The target was a molybdenum-pterin binding domain-containing protein from Aquificota, or possibly a single domain of it. Its site consisted of an exposed strand edge near the C-terminus and neighboring hydrophobic patches, bordered by charged side chains.

Target sequence: MNKIRGIIVNIESSENVSLVEVDTPVGKICSVVIETPETADYLKKGNEVYVLFKETEVSVGKNFSGEISLRNRVECIVKEIQKGKILSRIVLQSDGEDIVSVITTRSAERMNIQKGDNVTAFIKTNEVSLMEIVNGQ

The starting design was a 94-residue minibinder: MIEEYARRAQDELRRRGIPFRVEREEDGDDTTVYIHAFNTKKNEPVRLEIEELVDDDGEIIIIIRYRSETLDSSRAYLSLEAFDRALKNFLALL

Co-folded model of the target and the binder:
Amino acid sequence: MNKIRGIIVNIESSENVSLVEVDTPVGKICSVVIETPETADYLKKGNEVYVLFKETEVSVGKNFSGEISLRNRVECIVKEIQKGKILSRIVLQSDGEDIVSVITTRSAERMNIQKGDNVTAFIKTNEVSLMEIVNGQ
Amino acid sequence: MIEEYARRAQDELRRRGIPFRVEREEDGDDTTVYIHAFNTKKNEPVRLEIEELVDDDGEIIIIIRYRSETLDSSRAYLSLEAFDRALKNFLALL
Repeated sequence: MNKIRGIIVNIESSENVSLVEVDTPVGKICSVVIETPETADYLKKGNEVYVLFKETEVSVGKNFSGEISLRNRVECIVKEIQKGKILSRIVLQSDGEDIVSVITTRSAERMNIQKGDNVTAFIKTNEVSLMEIVNGQ
Repeated sequence: MIEEYARRAQDELRRRGIPFRVEREEDGDDTTVYIHAFNTKKNEPVRLEIEELVDDDGEIIIIIRYRSETLDSSRAYLSLEAFDRALKNFLALL
């Protein structure tokens, strides 16, 4: 599980749903929540939250150009590769933060992902969870 | 811990008279609880997914995912109290 601390910088709401932008050490990360500032006290600009997303929900692009609908994009350097028979675990780093991706070994080999590569991590907005930070924690 | 969160969600659905079905998936010691309901406003099925994960610091985190054809969203909770406050927001869609 990837877990990164950040600060809420923007909230766009419609009915019961909000698009939340969180400023983190790895850049802005967006999440969709079924809450609004009127229904959830933690949804305020300036509040701290954790941003969470599964390792299997992190896609990796190498030499990517063009346009893609995935809104969360993090520029990374490959720190470590742990190849399995079917799945490979890739540790990425952005501004001192680790981001872990799990992709198929076939994909990792086809892309020739190597330690030290510059890559882009992609995470869908709906795969990002927000977690309140309790007072003093 | 997951069962307490699942129980709370089911109790609230019952209190509101909202029909639901529960399904459990076991993978070793890991349990995922699925609660199947219906969004009457959008006329579509909905699945709440409740899952327990442990972070790198050993903290137990509960992930709740709302899945439908038109909306897919997730939240994370460290305590039942935080979940209970937020549960009303999930159920307002049903």

Strand 5 of the binder paired with the target backbone at L130. Binder side chains gathered around target I34 and M131, and salt bridges reached target K3, E35, K54, E127 and E132. All structures here were computed, and every binding outcome is a prediction from the score of a modeled interface, not a measurement.

The first variant was D72S, in strand 5. Binder D72 hydrogen-bonded to target N126 and rested against it, close to the like charge of target E127. Predicted binding was essentially unchanged, and the substitution was not kept. Serine preserved the contacts with target N126, and binder R67 gained a salt bridge to target E127. However, binder R65 now sat near the positive target K54, so one repulsion may have replaced another.

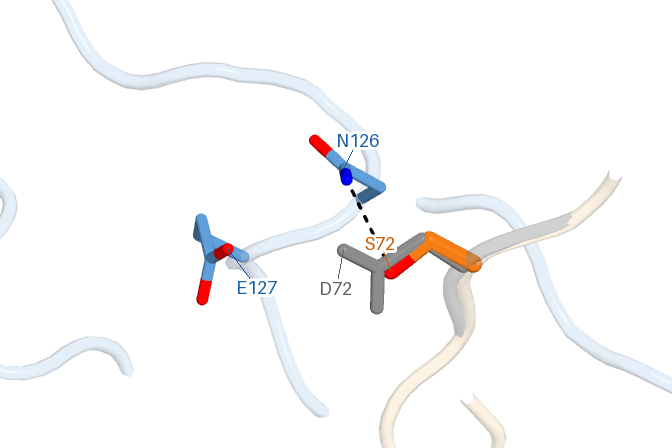
D72S beside target N126 and E127, with the old side chain in gray, the new one in orange and target residues in blue. In every panel, a dashed line is a polar contact in that particular model; the description keeps to bonds found in a majority of the models.

A76E changed the strand 5 alanine that lay against target L52 and M131 and shared a backbone hydrogen bond with target L130. This variant was far inferior to the starting design by the score. It could not be placed on the target with confidence, so its contacts are unknown. A longer, charged side chain probably fitted badly against this nonpolar patch.

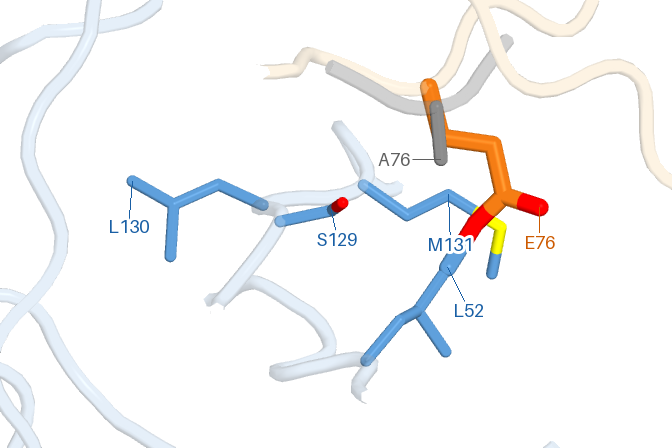
A76E with target L52, S129, L130 and M131.

In helix 2, F90M replaced a ring that leaned on target I34. The predicted effect was negligible. Methionine made no lasting contact with the target, which suggests that the phenylalanine contact was dispensable, perhaps because other binder residues also covered target I34.

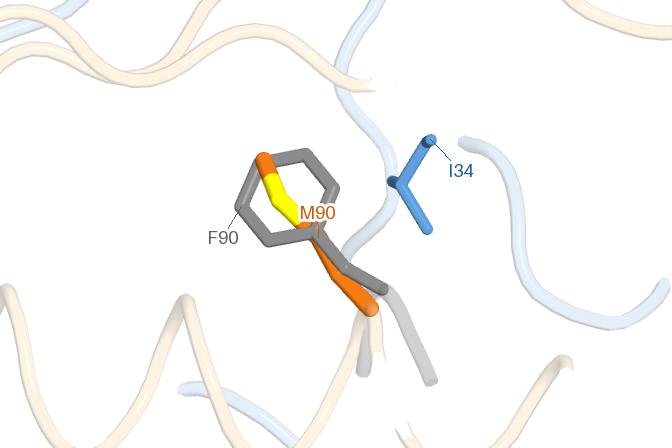
F90M next to target I34.

A92L enlarged a helix 2 residue that had no stable contact with the target. The variant scored about level with the starting design. Leucine only grazed target N16, probably burying too little surface to matter.

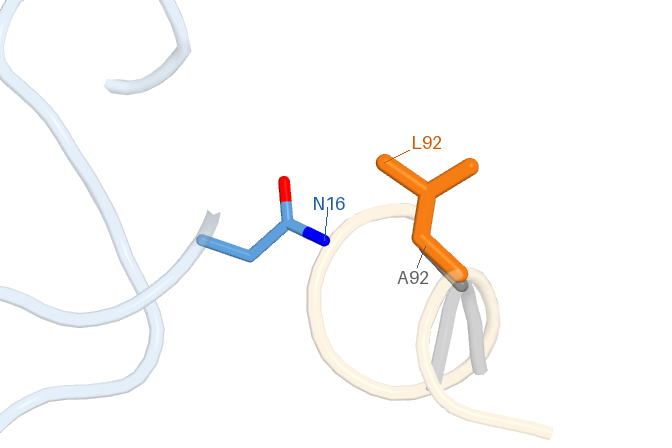
A92L and target N16.

R75M removed a well-connected arginine from strand 5. It had lain against target V33, E35, Y42 and L130, formed salt bridges with target E35 and E132, and hydrogen-bonded to target Y42 and the L130 backbone. Predicted binding stayed about the same. Methionine still touched target V33 and E35, while binder R85 gained a salt bridge to target E35 and binder N89 lost contact with it. The new bridge may have compensated, or the arginine's polar bonds may have barely repaid the cost of shedding water.

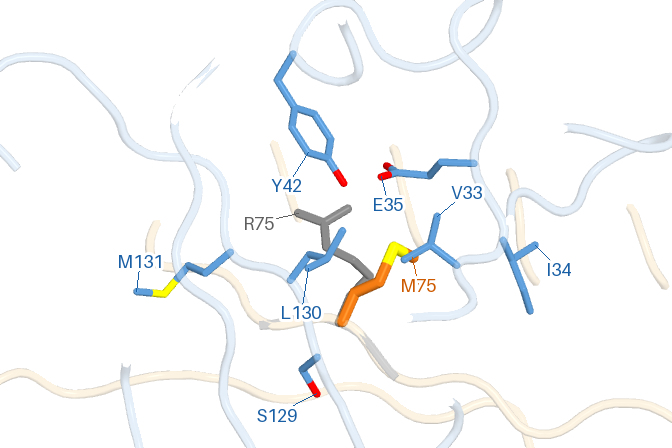
R75M among target V33, I34, E35, Y42 and L130.

L53V shortened the strand 3 side chain that met target M1. The score showed no real difference, and the starting design remained in place. Valine also reached target M1, so the smaller hydrophobic group apparently sufficed.

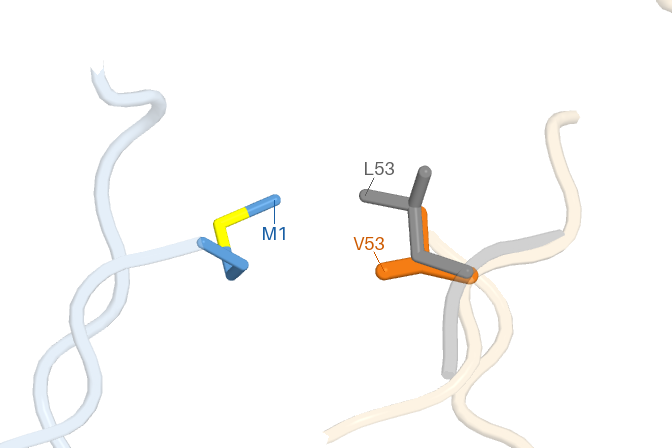
L53V beside target M1.

L78N put a polar residue in the loop after strand 5, where leucine had rested on target M131. The variant was predicted to bind far more tightly and became the best design so far. Asparagine lay against the same methionine, and no new contact explained the gain. One possibility is that asparagine, which readily adopts turn conformations and tolerates water, suited this loop better.

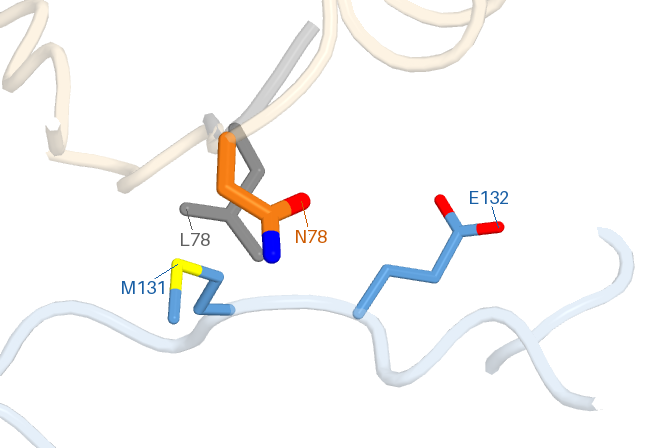
L78N with target M131 and E132.

With L78N carried forward, D72S again replaced the aspartate that bonded to target N126 near target E127. The predicted effect was negative, and aspartate stayed. As before, serine held on to target N126, binder R67 paired with target E127, and binder R65 approached target K54. This exchange of charge interactions may have balanced less well here, although the contacts did not show why.

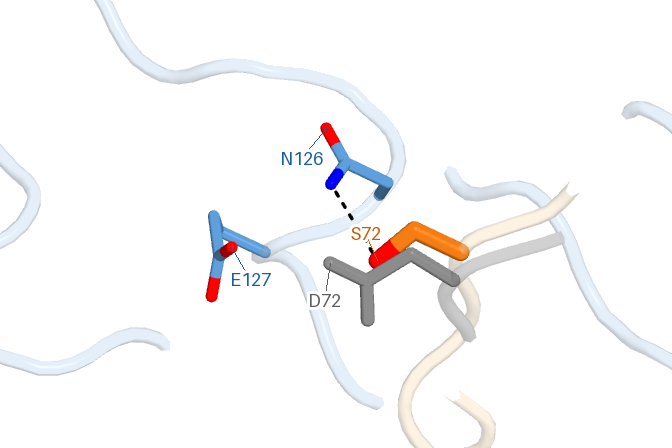
D72S near target N126 and E127.

Y66F removed the hydroxyl from a strand 4 tyrosine that covered part of target I34. The result was a poorer predicted binder than the L78N design. The ring still met target I34, but binder R75 lost its contact with target V33, as did binder N89 with target E35. The hydroxyl may therefore have helped to position neighboring side chains.

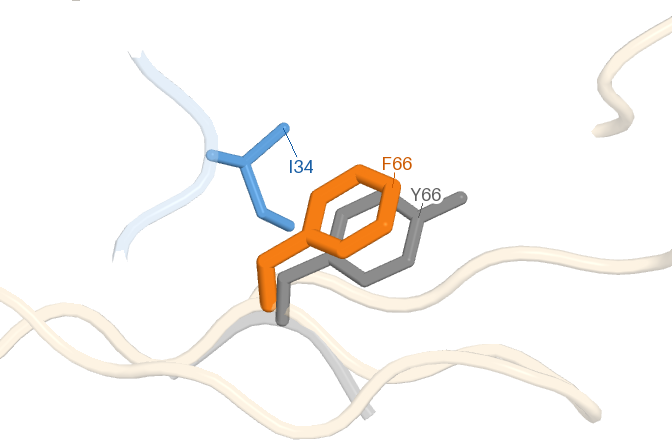
Y66F alongside target I34.

L53I exchanged the leucine touching target M1 for its isomer. This variant was superior by the score, making L53I+L78N the best design so far. Isoleucine had the same partner, so the contacts alone gave no reason. Like valine, it has the beta branching that strands favor, but it also retains the bulk of leucine, and that combination may have helped.

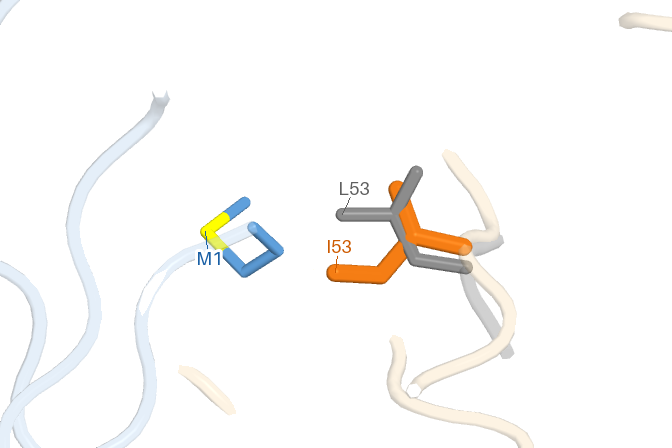
L53I next to target M1.

A76I placed a larger hydrophobic residue where alanine met target L52 and M131 and paired with the target L130 backbone. The variant was predicted to bind far more weakly than the best design so far. Isoleucine kept those contacts and added target S129, but binder I61 lost target L52 and M131, and binder R75 lost target V33. Binder R65 also came near target K54. New bonds from binder R67 to target E127 and from binder N78 to the target E132 backbone did not make up the difference. Together with A76E, this suggests that there was little room here, whatever the polarity of the side chain.

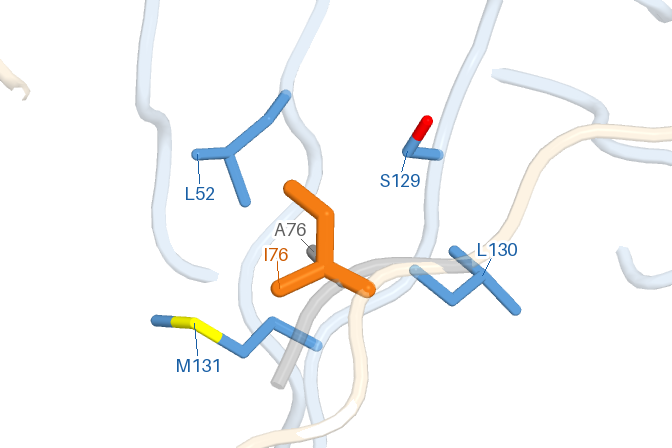
A76I among target L52, S129, L130 and M131.

In helix 2, R85L replaced the arginine that formed a salt bridge with target E132. It proved inferior by the score. Leucine found no stable partner on the target, and binder N89 lost a hydrogen bond to target T39. The loss of these polar links was the likely cost.

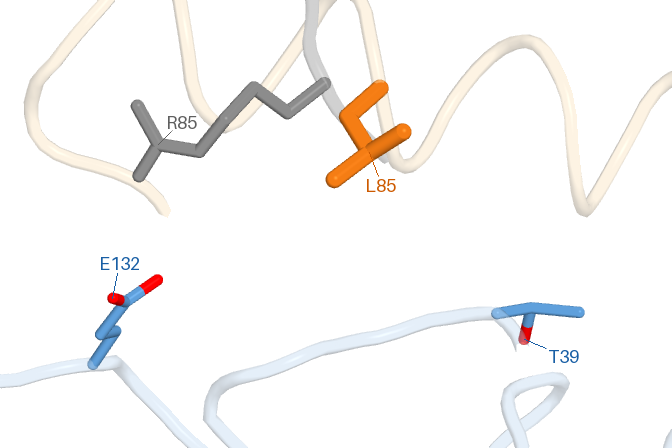
R85L with target T39 and E132.

N89R altered a helix 2 asparagine that touched target E35 and hydrogen-bonded to both the side chain and backbone of target T39. Weaker binding was predicted. Arginine formed a salt bridge with target E35 and lay along target E35, T39 and A40, but kept only the backbone hydrogen bond to target T39. Binder R75 also lost target V33. The compact amide probably fitted better than a second long cation near binder R75.

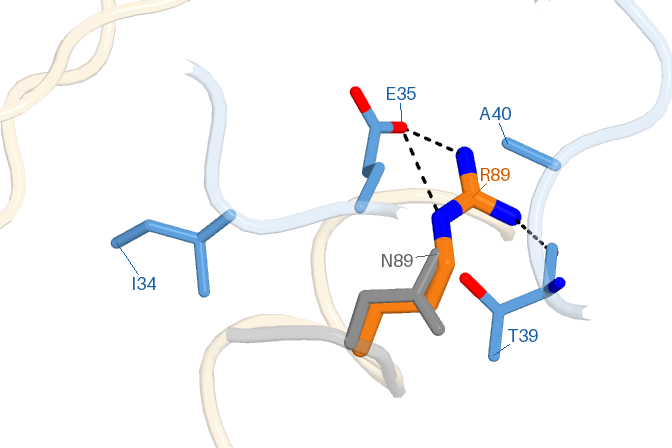
N89R beside target I34, E35, T39 and A40.

S74A took away the strand 5 hydroxyl that hydrogen-bonded to target S129. The substitution had a negative predicted effect. Alanine only brushed target N126, V128, S129 and L130. Although binder E59 gained a salt bridge to target K3 and binder R65 bonded to the target N126 backbone, the serine's hydrogen bond appeared to be worth more.

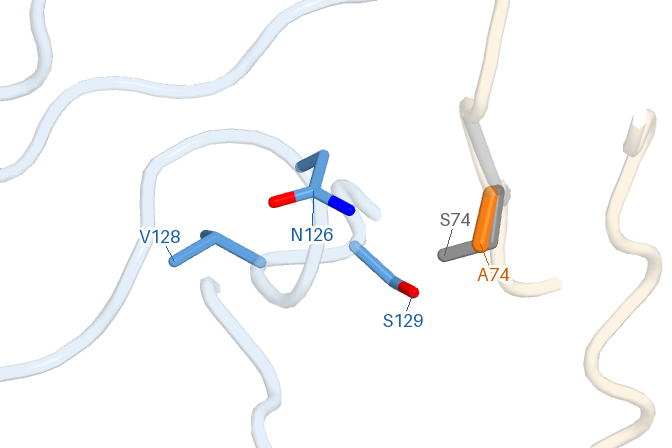
S74A with target N126, V128 and S129.

R85Y put an aromatic residue in place of the arginine paired with target E132. This was a poorer predicted binder than L53I+L78N. Tyrosine made no persistent target contact, though binder R75 settled against target E35. Both uncharged replacements at binder position 85 thus pointed to a useful role for the salt bridge.

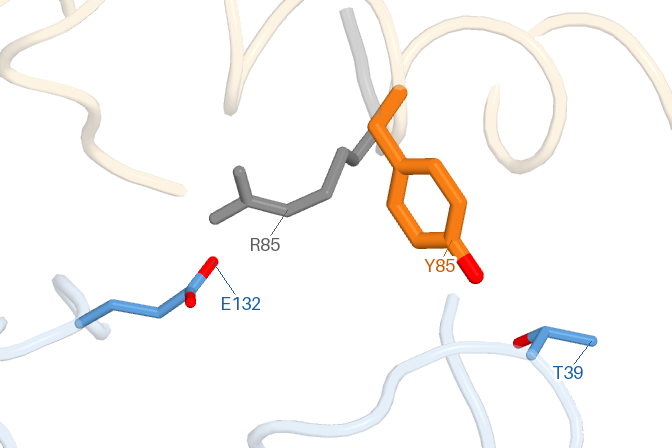
R85Y near target T39 and E132.

F90Y added a hydroxyl to the helix 2 ring resting on target I34. The predicted effect was positive, and L53I+L78N+F90Y became the best design so far. Tyrosine kept that contact and formed no new hydrogen bond to the target. Since methionine had lost the contact without penalty, the gain may have come from the hydroxyl suiting a partly exposed position, but the contacts did not establish this.

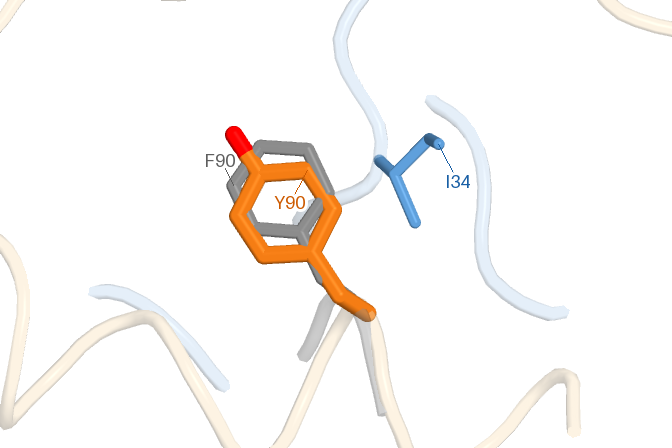
F90Y beside target I34.

T40K introduced a positive charge at a binder loop position with no regular target contact. It was neither superior nor inferior by the score and was not retained. Lysine did not engage the target either, probably because it was too far away.

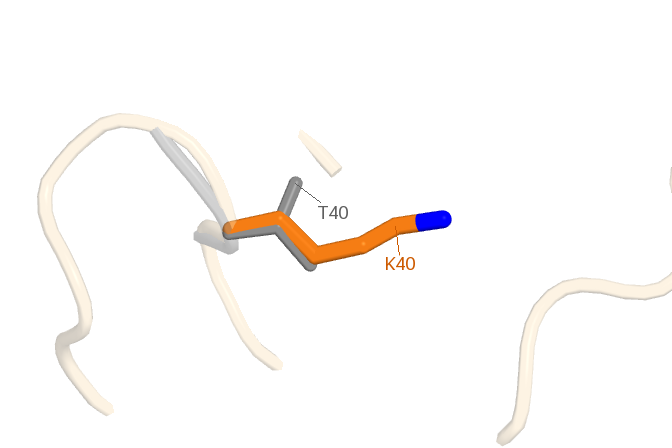
T40K, with no target residue near enough to be drawn.

E59K reversed the charge of a strand 4 residue that only skimmed target K3. Predicted binding hardly moved, so glutamate was kept. Lysine had no consistent target contact, suggesting that this peripheral position contributed little with either charge.

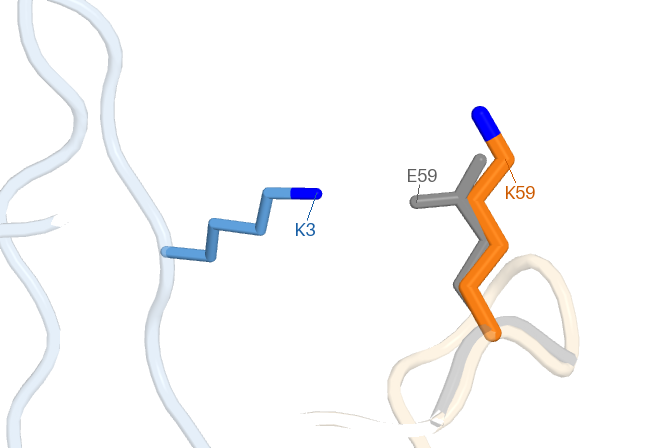
E59K and target K3.

D72S was then made in L53I+L78N+F90Y, where the aspartate still bonded to target N126 and lay near target E127. The predicted effect was neutral, and the substitution was not adopted. Serine retained the contacts with target N126, and binder S74 now nestled against target S129. Binder R67 again bridged to target E127 while binder R65 neared target K54, consistent with a trade that brought no net benefit.

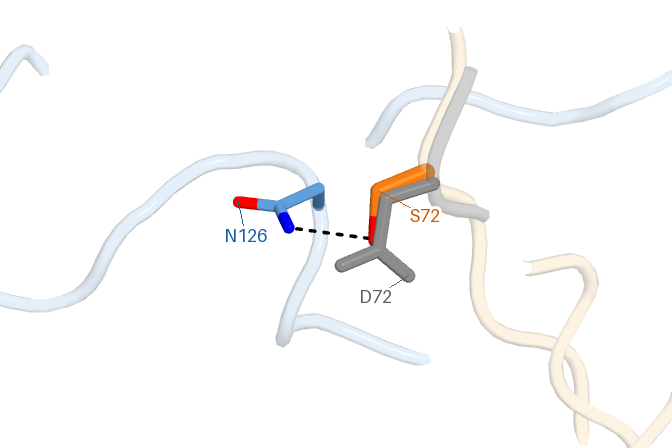
D72S next to target N126.

The best design overall was L53I+L78N+F90Y, a far better predicted binder than the starting design, with a confidently modeled interface.

Final sequence: MIEEYARRAQDELRRRGIPFRVEREEDGDDTTVYIHAFNTKKNEPVRLEIEEIVDDDGEIIIIIRYRSETLDSSRAYNSLEAFDRALKNYLALL

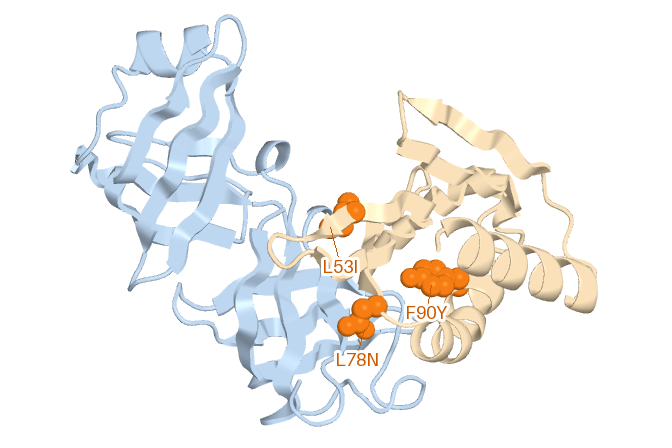
The final complex, with the target in pale blue, the binder in pale orange and the side chains changed by L53I+L78N+F90Y as orange spheres.

For this target, the predictions favored a binder strand lying close along target S129 to M131, with a small alanine at binder position 76 and a hydrogen-bonding serine at 74. Beside them, binder I61 covered target L52 and M131, and asparagine in place of leucine at binder position 78 gave the largest predicted gain. Tyrosine was preferred to phenylalanine at binder positions 66 and 90, both on target I34, and isoleucine was favored at 53, against target M1. Helix 2 did best with arginine at 85, facing target E132, and asparagine at 89, bonding to target T39.

The predictions argued most strongly against bulk or negative charge at binder position 76. They also disfavored removing the hydroxyl at 66 or 74, losing the charge at 85, or placing arginine at 89. Serine at binder position 72 never helped, methionine was tolerated at 75, and the substitutions tried at 40, 59 and 92 made little difference. Added contacts were a poor guide, since every retained substitution kept the same target partner and changed only the shape or polarity of the side chain meeting it.